# Reshaping a minibinder against a Pseudomonadota ATPase

The starting design is a 71-residue minibinder that lays its β-strands against an ATPase from Pseudomonadota, or possibly one domain of it. All structures and effects here come from computational prediction, assessed at the interface, and none is measured.

Target sequence: MTTITHATIVMERTYNAAPARVFHAWEDRKARERWQAPDETIQIRYEDADFRQGGRDVARCIEADGAEFLATVYYLEIRRDQRIVFTEAVAQRNANVSAALISVELSSVKTGTLQRVTMQIASFDESGMEKGYEHGWGMALDNLAKEFEQ

Starting binder: MKIIDLKGWELIYVRPVPGEEKKKDKDKRLIIVSFIKRDENGVSKEHKYYKIKASGLTYDKKTKIYRVRLN

This is the structural model for those sequences.
Amino acid sequence: MTTITHATIVMERTYNAAPARVFHAWEDRKARERWQAPDETIQIRYEDADFRQGGRDVARCIEADGAEFLATVYYLEIRRDQRIVFTEAVAQRNANVSAALISVELSSVKTGTLQRVTMQIASFDESGMEKGYEHGWGMALDNLAKEFEQ
Amino acid sequence: MKIIDLKGWELIYVRPVPGEEKKKDKDKRLIIVSFIKRDENGVSKEHKYYKIKASGLTYDKKTKIYRVRLN
């Protein structure tokens, strides 16, 4: 039996940085390799990176136990300093385990930037991947704040 | 030893720490426990996580509060 399980997750953070700085941390491949890794047991390595509307990223996530995930990203809409919308397909052992539409919105607030991330997730074949998105991205968005510390 | 009271926090995720399955002493294996706070619209605003022994996660059924013991 094969099924697709759906979930929608919305996360917000306020960062002590202007929208242009927050946007740059999403734009910069080296920054993404730092902040998107949830902790020290996980390495993220971008094998291909093309941050532009219509561009494609390919990233490999390597866990301490040797497990590997491949993320393929397509950028659908990019509005500098304001909006990034992309798809992400995650594969393990040459099979897709999940796909998501991810929307990032940046707005200026008194203390810096309000970032809202909305994730619309499809998880395949009872993989359970939808259950880990909030944890993994929650850690990543906390790590993103560290990019703005002097 | 430190005990953390998670009043107002929602447990969203429990997973073995990768690589801990290699430890022969199961009582020393670490898990990841992850908590969030949501606003009234369900938006995740804050996140915390801990790497602890399973025995360090407790739940008080009467108050509905999780507690985490470090070390």

The binder's fourth strand runs beside a target strand, with Ser44 making backbone hydrogen bonds to the target's Val10 and Glu12. Binder Val43 rests against that strand, and Lys45 forms a salt bridge with Glu12.

Next door is a target helix carrying Lys131, Glu134, His135, Gly138, Met139 and Asp142. The binder covers it with Ile12, Tyr13, Ser34, His47 and Tyr49, while its Arg38 pairs with Glu134. Farther out, binder Pro18 and Lys51 meet acidic target loops.

Each round alters the binder and is compared with the baseline, the best design up to that point.

## Round 1: Ile36→Ala

What does Ile36→Ala do to recognition of the target? Predicted recognition improves.

Both side chains, on the binder's third strand, only graze the target's Glu134. The changes lie elsewhere: binder Ser44 gains a hydrogen bond to Glu134, and His47 reaches the target's Met11 and Arg13, although Lys51 loses its salt bridge to target Asp39. Removing bulk may let the neighbours settle closer. Ala36 enters the baseline.

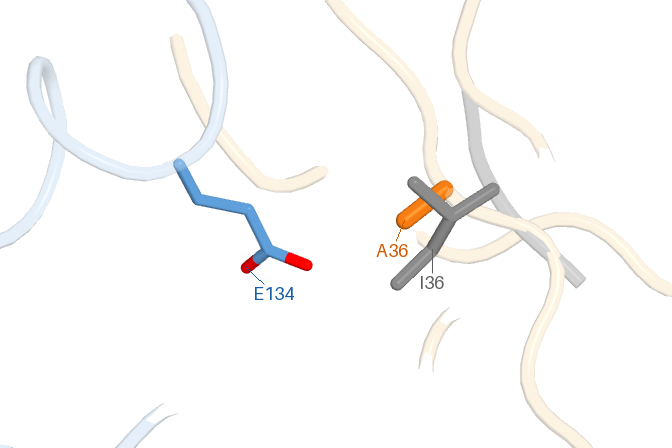
Ile36→Ala beside target Glu134, with the old side chain gray, the new one orange and target residues blue. Here and below, any dashes link polar atoms that lie close in one sampled model; a bond that most other predictions lack is treated as absent in the text.

## Round 2: His47→Asn

Does binding get worse or better with His47→Asn? Most likely neither.

On the fourth strand, histidine spans the target's strand and helix. The smaller asparagine gives up target Met11, Glu134 and Met139, but still touches Gly138 and hydrogen-bonds to Arg13. A compact polar group seems sufficient here. The baseline keeps His47.

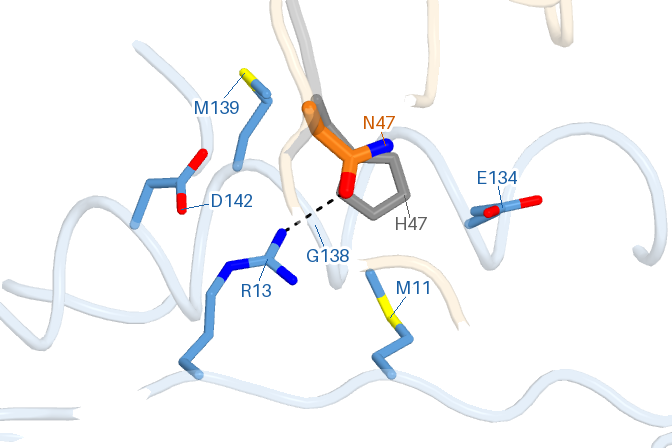
His47→Asn among target Met11, Arg13, Glu134, Gly138, Met139 and Asp142.

## Round 3: His47→Pro

Is His47→Pro predicted to strengthen or weaken binding? To weaken it greatly.

No reliable bound arrangement emerges. Proline cannot supply histidine's side-chain hydrogen bonds to target Arg13 and Glu134. It also lacks a backbone NH and fits β-strands poorly, so it may distort the very strand that meets the target. His47 stays.

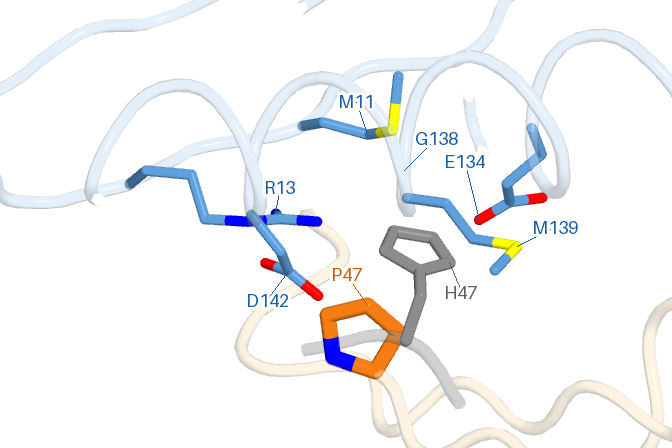
His47→Pro with target Met11, Arg13, Glu134, Gly138, Met139 and Asp142.

## Round 4: Ile12→Trp

How does Ile12→Trp look for binding? Very poor; predicted binding deteriorates sharply.

Ile12, on the binder's second strand, lies against the target's Glu134. With tryptophan, the complex cannot be modelled with confidence. The large, rigid ring probably needs more room than the helix leaves, and the baseline retains isoleucine.

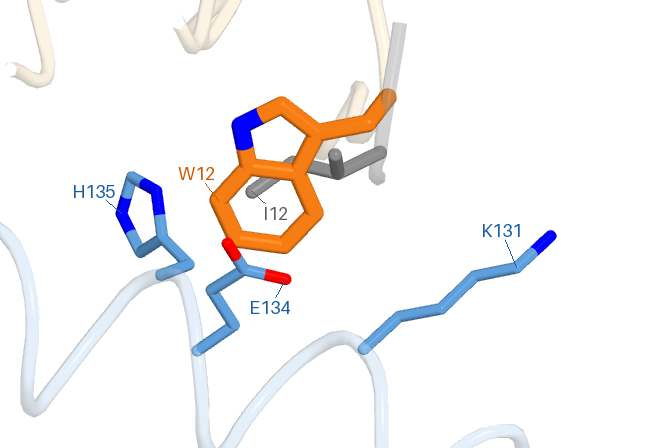
Ile12→Trp near target Lys131, Glu134 and His135.

## Round 5: Pro18→Ala, Ile32→Leu, Lys45→Glu and Glu46→His

How do Pro18→Ala, Ile32→Leu, Lys45→Glu and Glu46→His together affect recognition? In the prediction, it looks essentially the same.

Glu45 replaces a salt bridge to target Glu12 with neighbouring like charges, though its backbone still bonds to target Arg13. Leu32 makes fuller contact with the target's His135, Ala18 stays against Asp65, and His46, like the glutamate before it, hardly reaches Arg13. Gains and losses may cancel, or each may be small. None is carried forward.

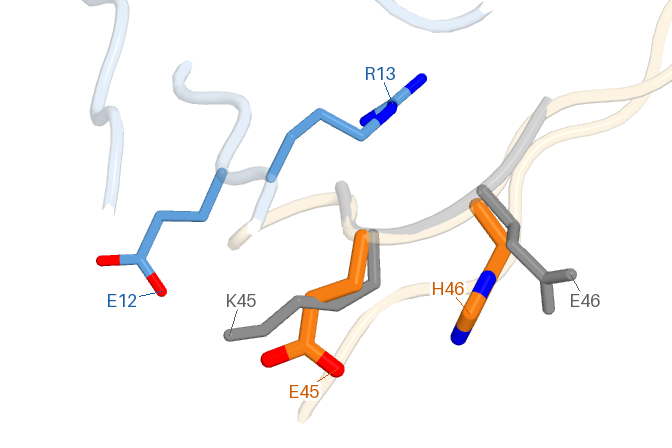
Lys45→Glu and Glu46→His beside target Glu12 and Arg13.

## Round 6: Ala36→Asp, Lys45→Glu, Lys48→Val and Tyr49→Phe

Is binding worse or better with Ala36→Asp, Lys45→Glu, Lys48→Val and Tyr49→Phe? Much worse, most likely.

The model finds no convincing placement. Asp36 and Glu45 would bring negative charge toward the target's Glu134 and Glu12. Phe49 removes the hydroxyl from a ring lying on target His135 and Met139, while Lys48 only skims Met139. Repulsion is plausible, but we cannot single out a substitution, and all are dropped.

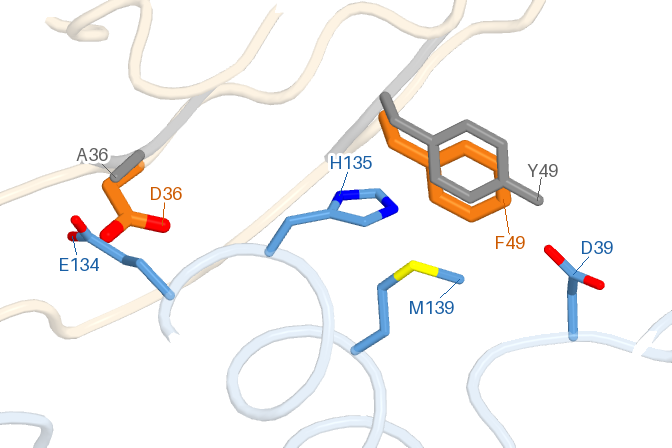
Tyr49→Phe and Ala36→Asp with target Asp39, Glu134, His135 and Met139.

## Round 7: Ile12→Arg

Should Ile12→Arg strengthen or weaken binding? It is predicted to weaken it substantially.

Arginine keeps contact with target Glu134 and adds a salt bridge to it. However, binder Arg38 loses its own bridge to that glutamate, and Ser44 loses its hydrogen bond. The newcomer seems to displace existing partners, and new contacts from binder His47 and Tyr49 do not compensate. Ile12 remains.

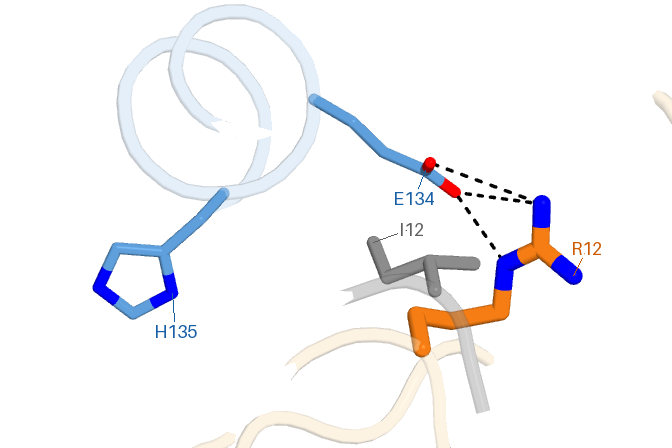
Ile12→Arg beside target Glu134 and His135.

## Round 8: Arg38→Met

What is the outlook for Arg38→Met? Poor, with a large fall in predicted binding.

Methionine is long but uncharged, so this third-strand position trades its salt bridge with target Glu134 for a glancing contact. Binder Ser44 also lets go of that glutamate. Despite added contacts from binder His47 and Tyr49, the positive charge appears hard to spare. The baseline keeps Arg38.

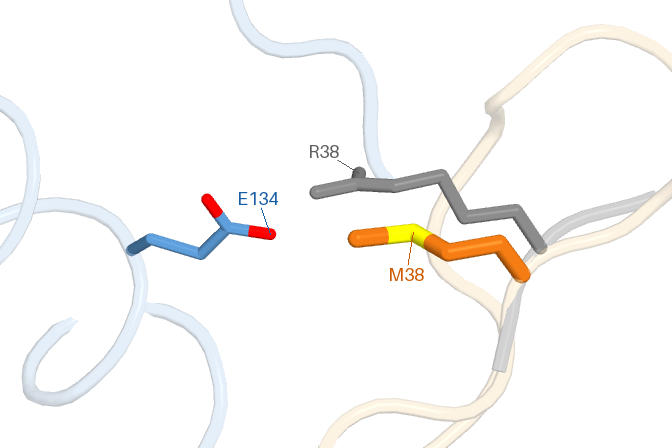
Arg38→Met next to target Glu134.

## Round 9: Ala36→Val, Arg38→Lys, Glu46→Lys and His47→Asn

What happens to recognition with Ala36→Val, Arg38→Lys, Glu46→Lys and His47→Asn? It is predicted to improve.

Lys38 preserves the salt bridge to target Glu134, which Val36 just brushes. Lys46 lies at the fringe of target Arg13 and Asp142. Asn47 hydrogen-bonds to Arg13 and the backbone of Glu134, touches Gly138 and Met139, and bonds through its own backbone to Asp142. Binder Ile12 extends its reach to target Lys131 and His135, and Ser44 swaps its hydrogen bond with Glu134 for one with Arg13.

Asn47 alone made no clear difference earlier, so the credit belongs to the combination. All four substitutions join the baseline.

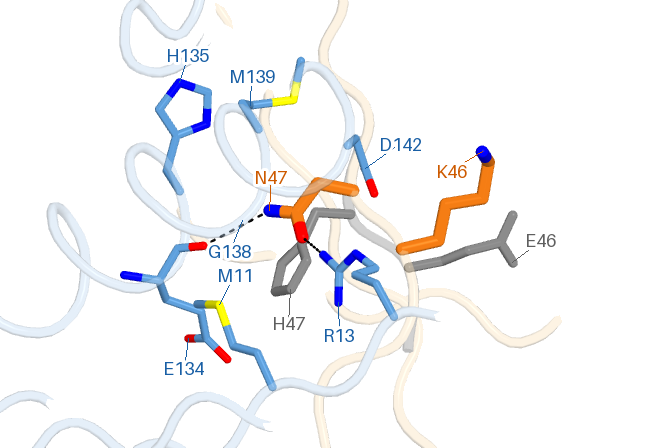
His47→Asn and Glu46→Lys with target Met11, Arg13, Glu134, His135, Gly138, Met139 and Asp142.

## Round 10: Pro18→Glu

Does Pro18→Glu make binding worse or better? Neither, most likely.

This binder loop position still touches target Asp65, now with like charges close together. An exposed loop may allow water to screen the repulsion, which would also fit the tolerance of alanine here. Pro18 stays in the baseline.

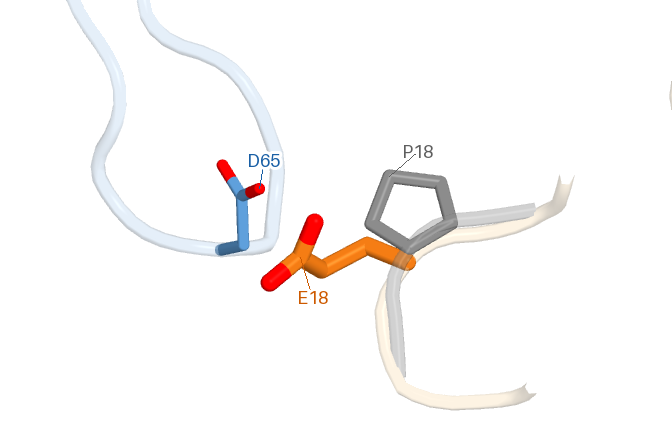
Pro18→Glu beside target Asp65.

## Round 11: Tyr13→Ile, Lys45→Arg, Asn47→Tyr and Tyr49→Ser

Will Tyr13→Ile, Lys45→Arg, Asn47→Tyr and Tyr49→Ser strengthen or weaken binding? The prediction is a severe weakening.

No dependable complex results. Both aromatic rings against target His135 are removed, and a bulky tyrosine replaces the asparagine beside target Gly138. Arg45 at least retains the charge facing target Glu12. Lost packing and crowding are both possible, and the set is discarded.

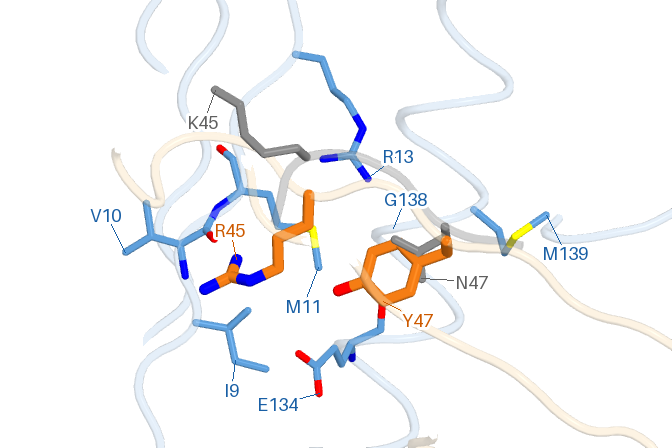
Asn47→Tyr and Lys45→Arg, laid onto the earlier design's pose, with target Ile9 to Met11, Arg13, Glu134, Gly138 and Met139.

## Round 12: Lys38→Trp, Val43→Ile, Tyr49→Phe and Lys51→Ser

How do Lys38→Trp, Val43→Ile, Tyr49→Phe and Lys51→Ser look for binding? Bad; modelled binding drops steeply.

The binder's position becomes uncertain. Trp38 cannot form the salt bridge to target Glu134, echoing Met38. But Ile43 also adds bulk against the target strand, Phe49 lacks tyrosine's hydroxyl, and Ser51 removes a charge near target Thr41, so the cause remains open. The baseline is unchanged.

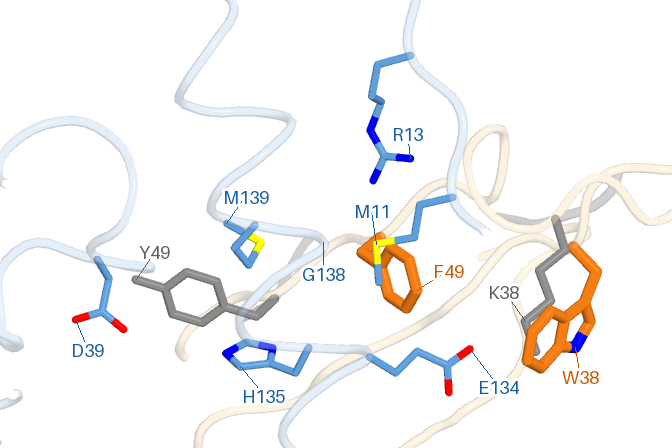
Tyr49→Phe and Lys38→Trp, laid onto the earlier design's pose, with target Met11, Arg13, Asp39, Glu134, His135, Gly138 and Met139.

## Round 13: Ile12→Val

What effect has Ile12→Val on recognition? Predicted recognition is essentially unchanged.

Valine, one carbon smaller, loses target His135 but still lies against Lys131 and Glu134. It shares isoleucine's branched, nonpolar character, which seems to suit the hydrocarbon stems of those charged residues. The baseline keeps Ile12.

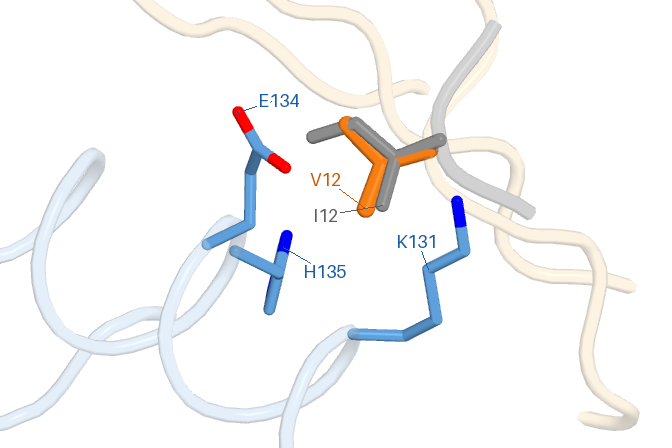
Ile12→Val with target Lys131, Glu134 and His135.

## Round 14: Ile32→Ala

Is binding worse or better with Ile32→Ala? Better, most likely.

At this third-strand position, neither side chain consistently touches the target. Binder Tyr13, however, gains a hydrogen bond to target His135 while leaving Lys131. The smaller residue may give the tyrosine room to shift, an indirect effect. Ala32 becomes part of the baseline.

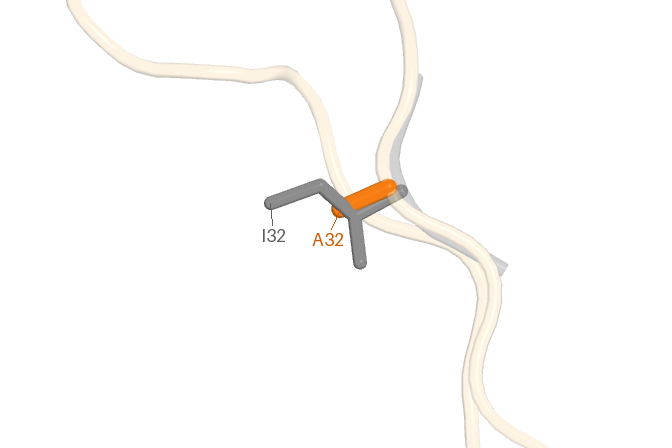
Ile32→Ala, with no target residue close enough to be drawn.

## Round 15: Ile12→Tyr, Ser44→His, Lys45→Ser and Lys51→Tyr

Are Ile12→Tyr, Ser44→His, Lys45→Ser and Lys51→Tyr expected to strengthen or weaken binding? To weaken it drastically.

The prediction settles on no trustworthy arrangement. Tyr12 puts a ring where tryptophan fared badly, and His44 may crowd the pairing with the target strand. Ser45 forfeits the salt bridge to target Glu12, and Tyr51 removes the charge near target Asp39. Any could contribute, and none is kept.

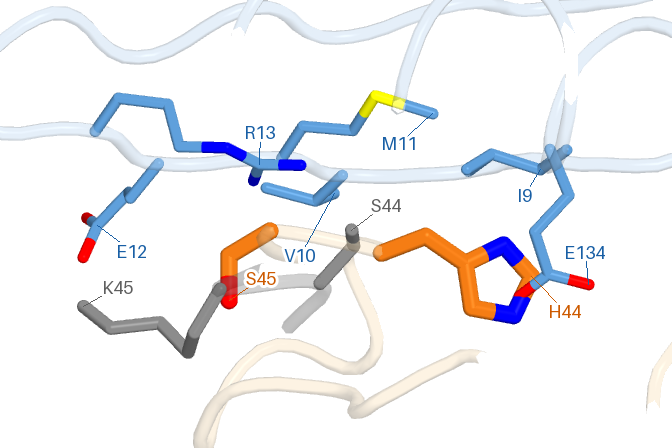
Ser44→His and Lys45→Ser, laid onto the earlier design's pose, with target Ile9 to Arg13 and Glu134.

## Round 16: Lys38→Glu

How does Lys38→Glu look? Very poor for predicted binding.

The salt bridge to target Glu134 vanishes, the binder adopts a different pose, and Glu38 finds no lasting partner on the target. Charge reversal presumably turns attraction into repulsion. Together with Met38, this argues for a positive side chain here, and Lys38 stays.

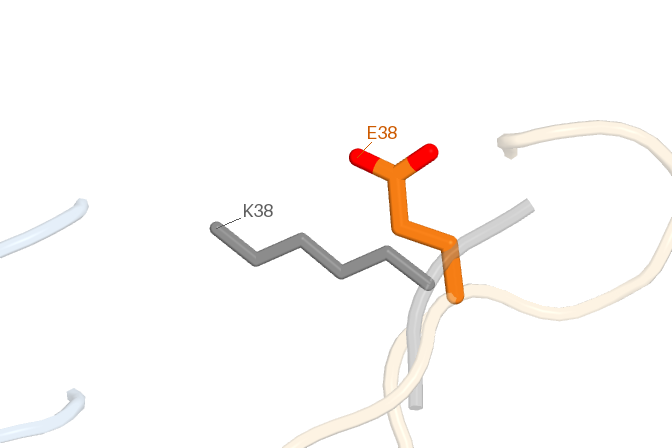
Lys38→Glu, with the old binder laid onto the new pose and no target residue close enough to be drawn.

## Round 17: Val36→Phe

What does Val36→Phe mean for recognition? It suffers badly in the prediction.

In the baseline, Val36 now rests against target Glu134. Phenylalanine touches both Glu134 and target Ile9, but with the binder sitting differently. The ring probably cannot fit the original arrangement, consistent with the earlier benefit of trimming isoleucine to alanine. Val36 is retained.

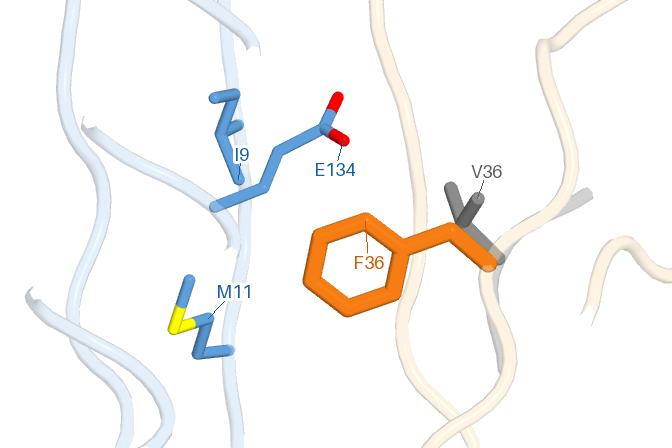
Val36→Phe, with the old binder laid onto the new pose, near target Ile9, Met11 and Glu134.

## Round 18: Lys51→Ser

Does binding get worse or better with Lys51→Ser? Far worse, most likely.

The complex can no longer be placed reliably, although this fourth-strand lysine only skirts target Asp39 and Thr41. Such faint contacts do not explain the result; longer-range attraction to the acidic loop is one possibility. This substitution might by itself account for round 12. The baseline keeps Lys51.

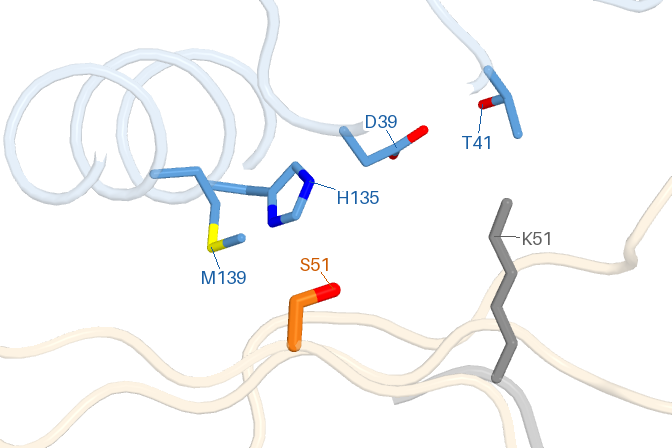
Lys51→Ser, laid onto the earlier design's pose, with target Asp39, Thr41, His135 and Met139.

## Round 19: Ile12→Thr

Is Ile12→Thr predicted to strengthen or weaken binding? To weaken it markedly.

Threonine keeps target Glu134 but loses Lys131 and His135, and binder Tyr13 loses its hydrogen bond to His135. A salt bridge from binder Arg15 to target Glu63 and a hydrogen bond from Tyr49 to target Asp39 do not offset this. Threonine is about the size of the tolerated valine, so its polarity is the likely problem. Ile12 stays.

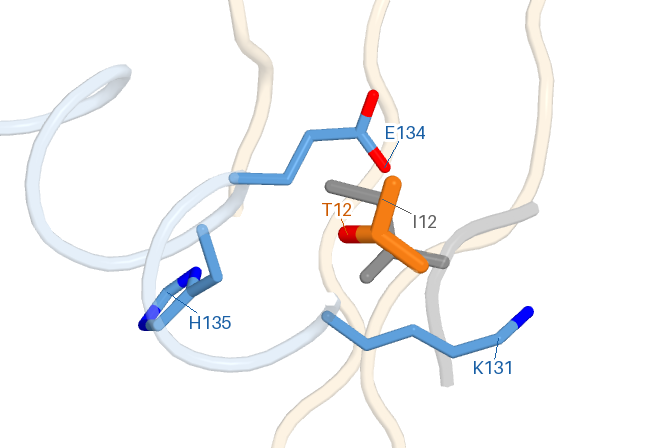
Ile12→Thr with target Lys131, Glu134 and His135.

## The resulting design

The best design is the one from round 14. It differs from the start by Ile32→Ala, Ile36→Val, Arg38→Lys, Glu46→Lys and His47→Asn, and is predicted to bind far better, with a confidently modelled interface.

Final binder: MKIIDLKGWELIYVRPVPGEEKKKDKDKRLIAVSFVKKDENGVSKKNKYYKIKASGLTYDKKTKIYRVRLN

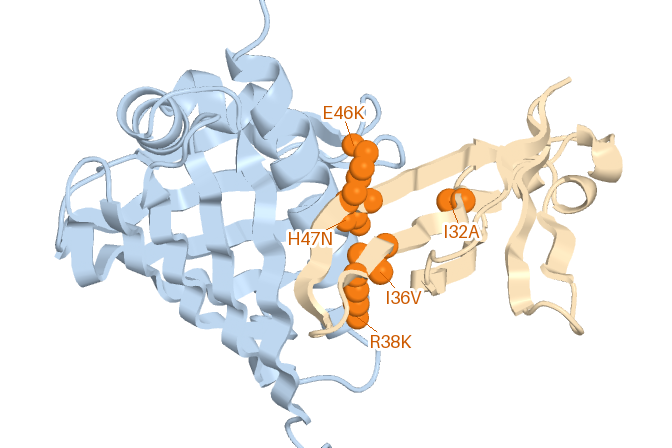
The final complex, with the target pale blue, the binder pale orange and side chains that differ from the start as orange spheres.

## What this target wants

Along the target's Val10 to Arg13 strand, the predictions favor keeping the backbone pairing at binder Ser44, flanked by Val43 and Lys45, though these positions were never changed singly. Binder position 47 links strand to helix and suits a hydrogen-bonding asparagine or histidine.

Around target Glu134, they favor lysine or arginine at binder position 38, nonpolar isoleucine or valine at 12, and small alanine or valine at 36. Binder Tyr13, Ser34 and Tyr49 cover target His135, apparently helped indirectly by alanine at 32. Lys51 is worth keeping despite its faint contacts, while loop position 18 seems tolerant.

The predictions discourage large rings at binder positions 12 and 36, polar or charged residues at 12, loss of the positive charge at 38, and proline at 47. A new contact is a doubtful bargain here if it disturbs the arrangement around the target's Glu134 and His135.